Q: The target is a phage tail protein from Staphylococcaceae, possibly one domain of it: MAKQTRKITLLINDKEETFFSNFSPAKNIFKAQKLFSRLEAEPEKEMEVIEEILDFIAKDVYNAEFTKDDILEGIDSADFMEELQIQLMLVMTRDVEGLKKQALQAQQ
The starting binder is a nanobody: QVKLEESGGGLVQAGGSLRLSCAASGSRLIPPDMGWFRQAPGKEREFVADIRYVDGSTYYADSVKGRFTIYRDNYKNTVYLQMNSLKPEDTAVYYCNAYTLATMKNYWGQGTQVTVSS

A model of the two together, with the target as the first chain:
């Protein structure tokens, strides 16, 4: 089973720079899940949740290799919300198929 | 809550083709995994095809490899199953499935009937 690589590509000074997150402590899974849940459940607070997601990605996931402003400036606006969701997905699991299988078995 | 609606089922002759569609609604978040299962009368629901959102990778049951293609339309939050070279054995109710990380649960559509006559 191949695990997905946790990475993000940002346009910085007109060049694409790719950053990797090779280690993410388990506590990040819980924070990512809560942020995901709030995006779904709290649409009126979307901007506040986005700010928390940006801080989380920059500081906790990529160890401050870039700032949240680098994210805001380095991703096309049409792709921005999708990229945030992908980053949270990659923090929660690099094996979505495994989680899906477990949930299917529990729902039987 | 994610709501899934299938369409595109029907009656078709052996050797024919159908395209199933599944539109996801009721959630602003993208399901990280969507796919298709099927259930023939008197049998357990079985896996058909799956597509992973993050990298677009796909997986198929051995019985449909080379004949079925799953793909996603990012503009419509819709997943498709192109079914070619259909056989009577493919007759079943086809269910769209989505797994979401916001709830960590699987969601199912109501199903669409596919009937392949000889």
């Amino acid at each position: 089973m191949a695990k997905q690589t946790r990475k993000i590509t940002l346009l910085i000074n007109d060049k694409e720079e790719t950053f990797f997150s090779n280690f993410s402590p388990a506590k990040n899974i819980f924070k990512a899940q809560k942020l995901f849940s709030r995006l779904e459940a709290e649409p009126e607070k979307e901007m506040e949740v986005i700010e928390e997601i940006l801080d989380f990605i920059a500081k906790d996931v990529y160890n401050a290799e870039f700032t949240k402003d680098d994210i805001l400036e380095g991703i096309d606006s049409a792709d921005f919300m999708e990229e945030l969701q992908i980053q949270l997905m990659l923090v929660m699991t690099r094996d979505v198929e495994g989680l899906k299988k477990q949930a299917l078995q529990a729902q039987q | 809550q994610v709501k899934l609606e299938e369409s595109g089922g029907g009656l078709v002759q052996a050797g024919g083709s159908l395209r199933l569609s599944c539109a996801a609604s009721g959630s602003r978040l993208i399901p990280p995994d969507m796919g298709w299962f099927r259930q023939a009368p008197g049998k357990e629901r079985e896996f058909v095809a799956d597509i992973r959102y993050v990298d677009g990778s796909t997986y198929y049951a051995d019985s449909v490899k080379g004949r079925f293609t799953i793909y996603r339309d990012n503009y419509k939050n819709t997943v498709y199953l192109q079914m070619n070279s259909l056989k009577p054995e493919d007759t079943a109710v086809y269910y769209c499935n989505a797994y979401t990380l916001a709830t960590m649960k699987n969601y199912w559509g109501q199903g669409t009937q596919v009937t392949v006559s000889s």
With each chain numbered sequentially, where do they meet?

A: Mostly on the target's helices. The binder's CDR loops cover a hydrophobic patch around target F36 and M89, edged by E40, E46 and E82, while its framework and CDR3 meet the stretch around target K100 and L104. Every structure and change in binding here is predicted, not measured.

Q: With that design as the template, does L to H at position 29 leave binding intact?

A: No, it is predicted to impair binding. In CDR1, L29 rests against target F36, L39, E40 and Q85. Polar histidine probably suits this largely greasy spot less well, though the variant cannot be placed reliably.

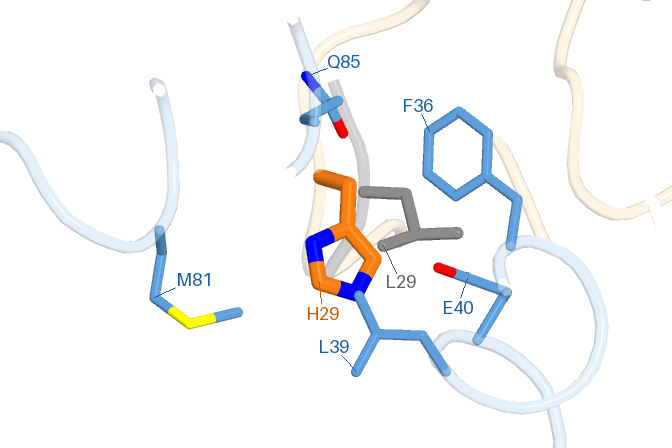
L to H at position 29, old side chain gray and new orange, with target F36, L39, E40, M81 and Q85 in blue. Only one of the repeated predictions is pictured each time, with dashes for its possible hydrogen bonds; the discussion ignores those that don't recur across predictions.

Q: Where does R to L at position 28 land relative to the template?

A: Below it, as modelled. This CDR1 arginine forms a salt bridge with target E46 and a hydrogen bond to the backbone of target L39. The new pose is uncertain, but a leucine side chain can make neither.

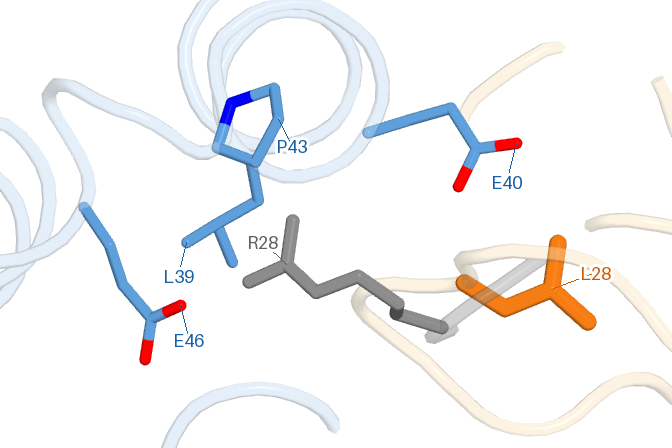
R to L at position 28, overlaid on the template's pose, with target L39, E40, P43 and E46.

Q: How would you describe the impact of P to Y at position 32 with R to P at position 52?

A: Strongly negative, by prediction. P32 in CDR1 contacts target M89, and R52 in CDR2 contacts target Q4. Removing one proline and adding another could disturb both loops, but no dependable pose emerges, and neither substitution can be blamed individually.

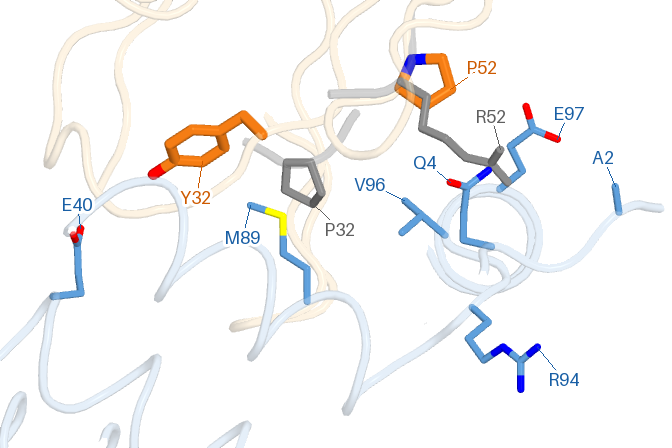
P to Y at position 32 and R to P at position 52, overlaid on the template's pose, near target Q4, M89 and V96.

Q: Does S to R at position 27 leave binding intact?

A: No, predicted binding falls sharply. S27 in CDR1 hydrogen-bonds to target E40. Arginine might seem a natural partner for glutamate, but the variant has no clear pose to explain why it fares badly.

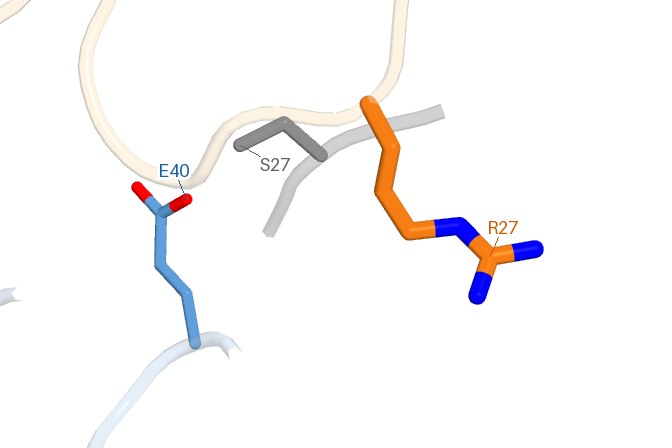
S to R at position 27, beside target E40.

Q: Where does a variant land with P to A at position 31, P to Y at position 32 and M to L at position 104?

A: Far below the template in predicted binding. In CDR1, P31 has no lasting contact and P32 meets target M89, while M104 in CDR3 only grazes the target. With the new pose unresolved, the three effects cannot be separated.

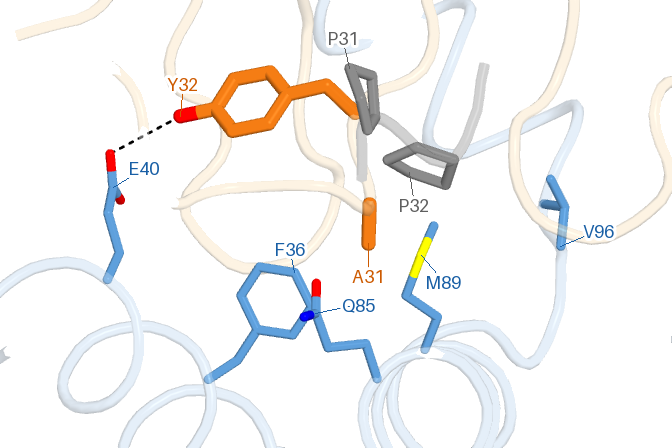
P to A at position 31 and P to Y at position 32, with target F36, E40, Q85, M89 and V96.

Q: What is the impact of L to R at position 101?

A: A large loss is expected. L101 in CDR3 nestles among target F36, M89 and M92. Arginine's placement is uncertain, but burying a charge among these hydrophobic residues is probably costly.

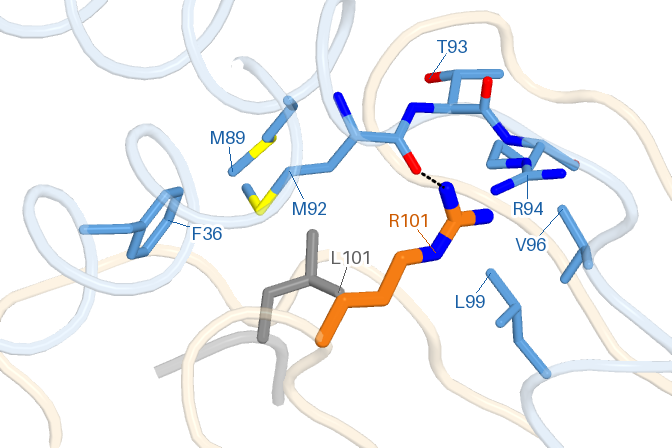
L to R at position 101, with target residues including F36, M89, M92 and V96.

Q: Does M to L at position 104 alone leave binding intact?

A: Yes, and it improves predicted binding, so this becomes the template. The binder's methionine only brushes target Q33, M92, L99 and A103, whereas leucine settles against Q33. A less flexible side chain may seat more readily here.

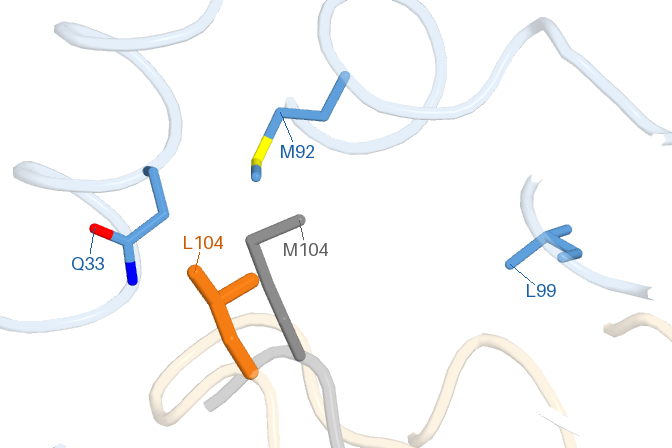
M to L at position 104, with target Q33, M92 and L99.

Q: Where does P to Y at position 32 land by itself?

A: Far below the new template, as computed. Proline lies against target M89, while the tyrosine variant finds no convincing pose. This version of CDR1 may struggle to accommodate the larger ring.

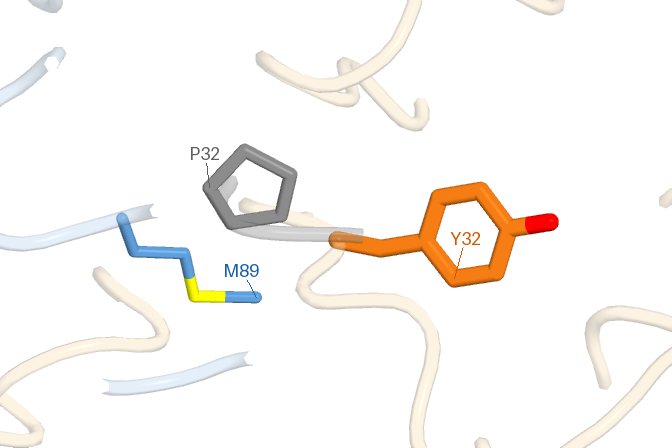
P to Y at position 32, overlaid on the template's pose, beside target M89.

Q: How would you describe the impact of V to I at position 54?

A: Positive, by prediction, and it is carried forward. This CDR2 residue keeps its contacts with target Q4 and M89 and adds L90, plausibly through the extra carbon's reach. Binder D55 also gains a hydrogen bond to target Q4.

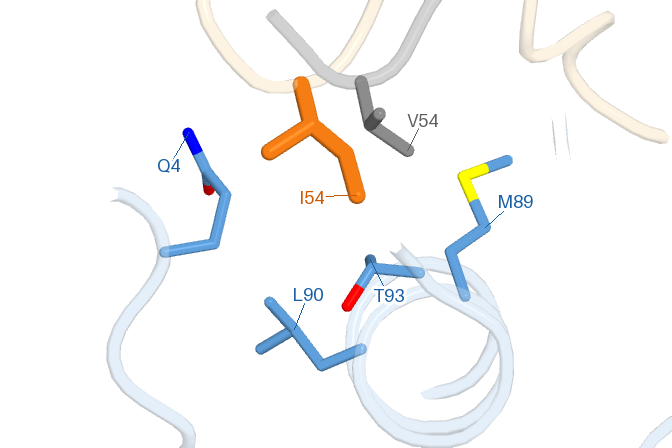
V to I at position 54, with target Q4, M89, L90 and T93.

Q: Does S to F at position 27 leave binding intact?

A: No, it greatly impairs modelled binding. Phenylalanine gives up the hydrogen bond to target E40 and finds no stable partner. Binder R28 gains a bond to that glutamate's backbone, but binder Q1 loses its bond to the same residue, and binder P32 leaves target M89 and V96.

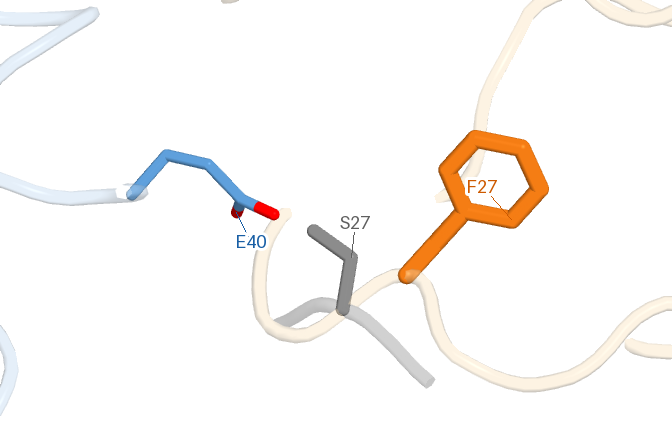
S to F at position 27, beside target E40.

Q: Where does P to Y at position 32 land now that the template carries I54?

A: Again far below it in the predictions. Proline's packing against target M89 and V96 gives way to a tyrosine hydrogen bond with target E40, and the binder shifts. Despite some new contacts, binder Q1 and S27 lose their bonds to target E40, and binder R28 loses its salt bridge.

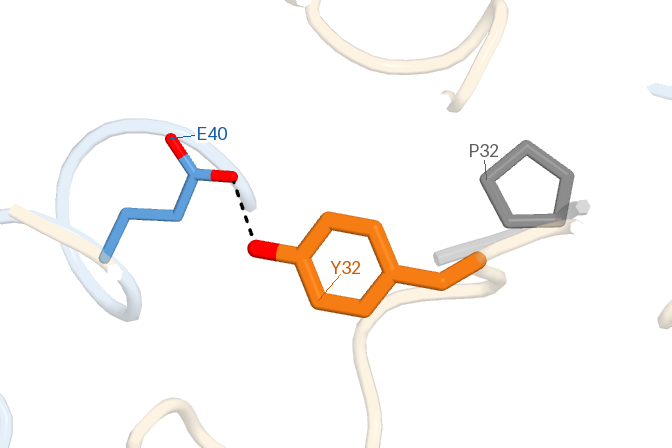
P to Y at position 32, with the old binder overlaid on the new pose, beside target E40.

Q: What impact does I to V at position 30 have?

A: A negative one is expected. This CDR1 position keeps its backbone hydrogen bond to target Q85 but loses its packing against E82, Q85 and M89, presumably because valine is too short. Binder Y53 also loses contact with target I86.

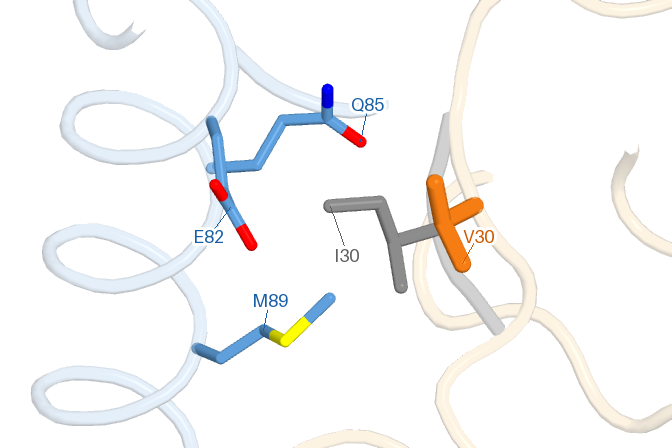
I to V at position 30, with target E82, Q85 and M89.

Q: Do T to S at position 100 and N to Y at position 106 leave binding intact?

A: Yes, they improve predicted binding, and both CDR3 substitutions join the template. Neither residue at binder position 100 holds a contact. At 106, tyrosine trades a hydrogen bond to the backbone of target K100 for packing against K100 and A103, keeping the contact with target L104 and the backbone bond to Q107.

The broad ring may outweigh contacts lost by binder L29 with target Q85, and by binder P32 with target M89 and V96, but its effect is not isolated.

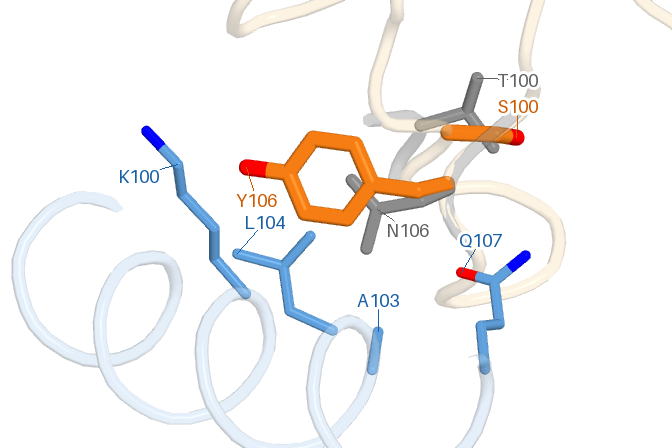
T to S at position 100 and N to Y at position 106, with target K100, A103, L104 and Q107.

Q: Where does K to Q at position 105 land?

A: On par, as modelled, so the template keeps lysine. Either side chain at this CDR3 position only skims target A103 and Q107, suggesting that the charge matters little.

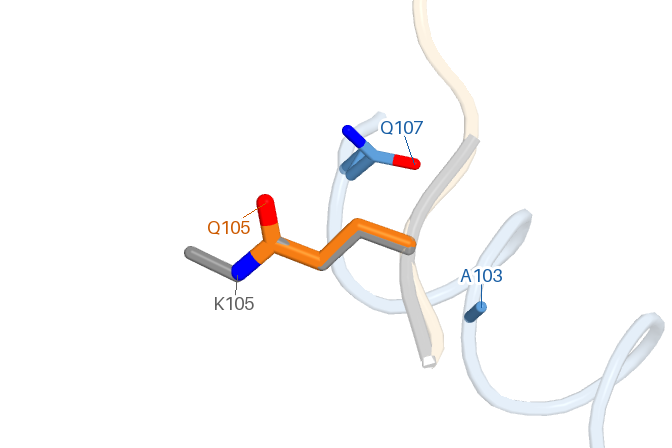
K to Q at position 105, with target A103 and Q107.

Q: How would you describe the impact of S to F at position 27, P to Y at position 32 and D to G at position 33 together?

A: Positive in the predictions, and all three enter the template. Binder Y32 now lies against target M89, T93 and V96 and hydrogen-bonds to T93, where proline hardly reaches M89. Binder G33 gives up a salt bridge to target K100 but also removes a negative charge near target E97.

Binder F27 again loses the bond to target E40, whose backbone bonds to binder R28 instead. Elsewhere in the binder, L29 and L101 gain packing, Y53 and I54 lose some, and R28 loses a backbone bond to target Q85.

Both aromatic substitutions fare badly alone, so glycine may give CDR1 the room or flexibility to seat the tyrosine. That remains an inference, since glycine never appears alone and the template has also changed in CDR3.

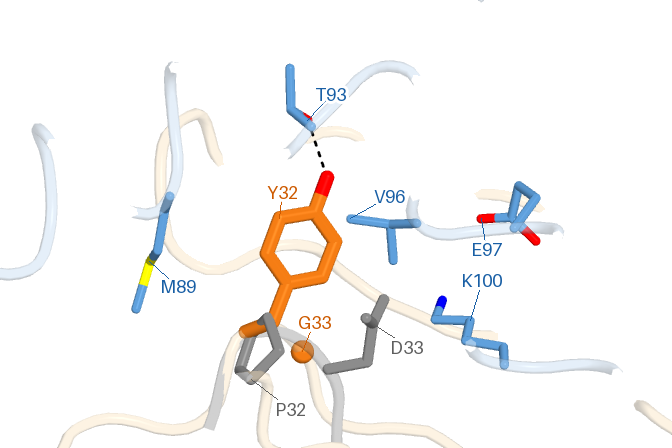
P to Y at position 32 and D to G at position 33, with target M89, T93, V96, E97 and K100.

Q: Does Y to D at position 53 leave binding intact?

A: No, computed binding is much weaker. Y53 in CDR2 leans on target E82 and hydrogen-bonds to it. Aspartate holds no contact and is probably repelled by that glutamate. Binder I30 and Y99 also lose packing, and binder Y32 loses its bond to target T93.

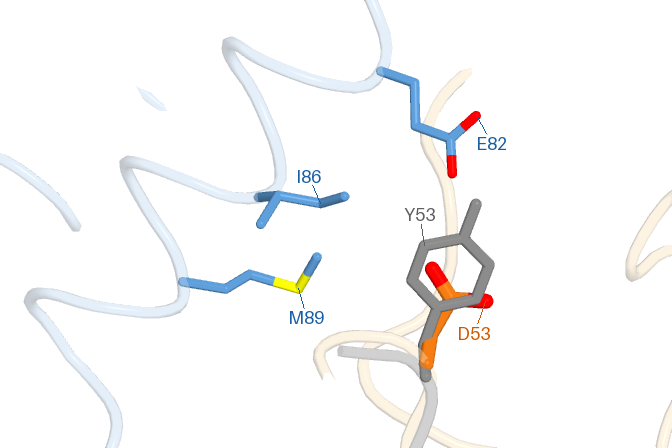
Y to D at position 53, with target E82, I86 and M89.

Q: Where does the variant with I to V at position 54 and Y to N at position 106 land?

A: Far below the template, by prediction. Binder V54 touches target M89 and L90 rather than Q4 and M89. Binder N106 retains target L104 but loses K100, A103 and the bond to Q107. Binder I30 also leaves target E82, and binder Y32 loses its hydrogen bond. Reduced coverage may explain the drop, though the two reversions cannot be disentangled.

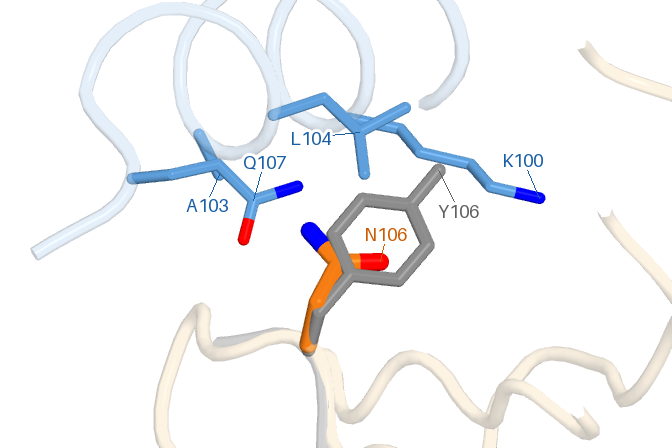
Y to N at position 106, with target K100, A103, L104 and Q107.

Q: Which design comes out best overall?

A: The current template: QVKLEESGGGLVQAGGSLRLSCAASGFRLIPYGMGWFRQAPGKEREFVADIRYIDGSTYYADSVKGRFTIYRDNYKNTVYLQMNSLKPEDTAVYYCNAYSLATLKYYWGQGTQVTVSS

It carries F27, Y32, G33, I54, S100, L104 and Y106. Its predicted binding is far better than the starting design's, and its interface is modelled with confidence.

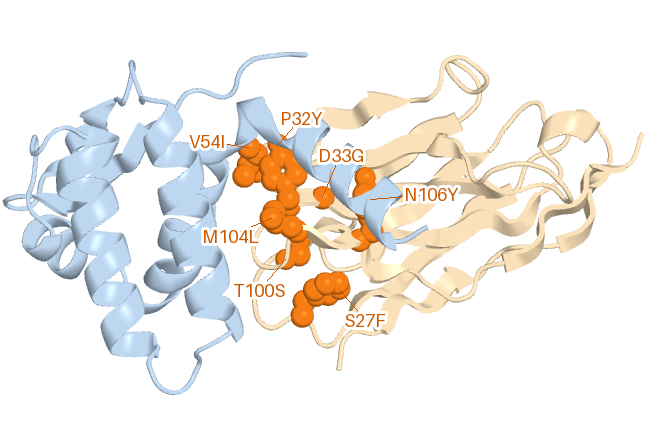
The final complex, target pale blue and binder pale orange, with side chains that differ from the start as orange spheres.

Q: What does this target want from a binder?

A: The predictions favor hydrophobic side chains over the patch around target F36 and M89: leucine at binder positions 29 and 101, and isoleucine rather than valine at 30 and 54. Around it, they favor binder R28 against target E46, binder Y53 against target E82 and binder L104 against target Q33. Binder Y106, favored together with S100, covers target K100, A103 and L104.

They disfavor polar or charged replacements in the hydrophobic center, losing the arginine at 28, and an acid facing target E82. Binder F27 and Y32 are favored only in combination with each other and G33, so bulky residues at those positions are best not introduced singly.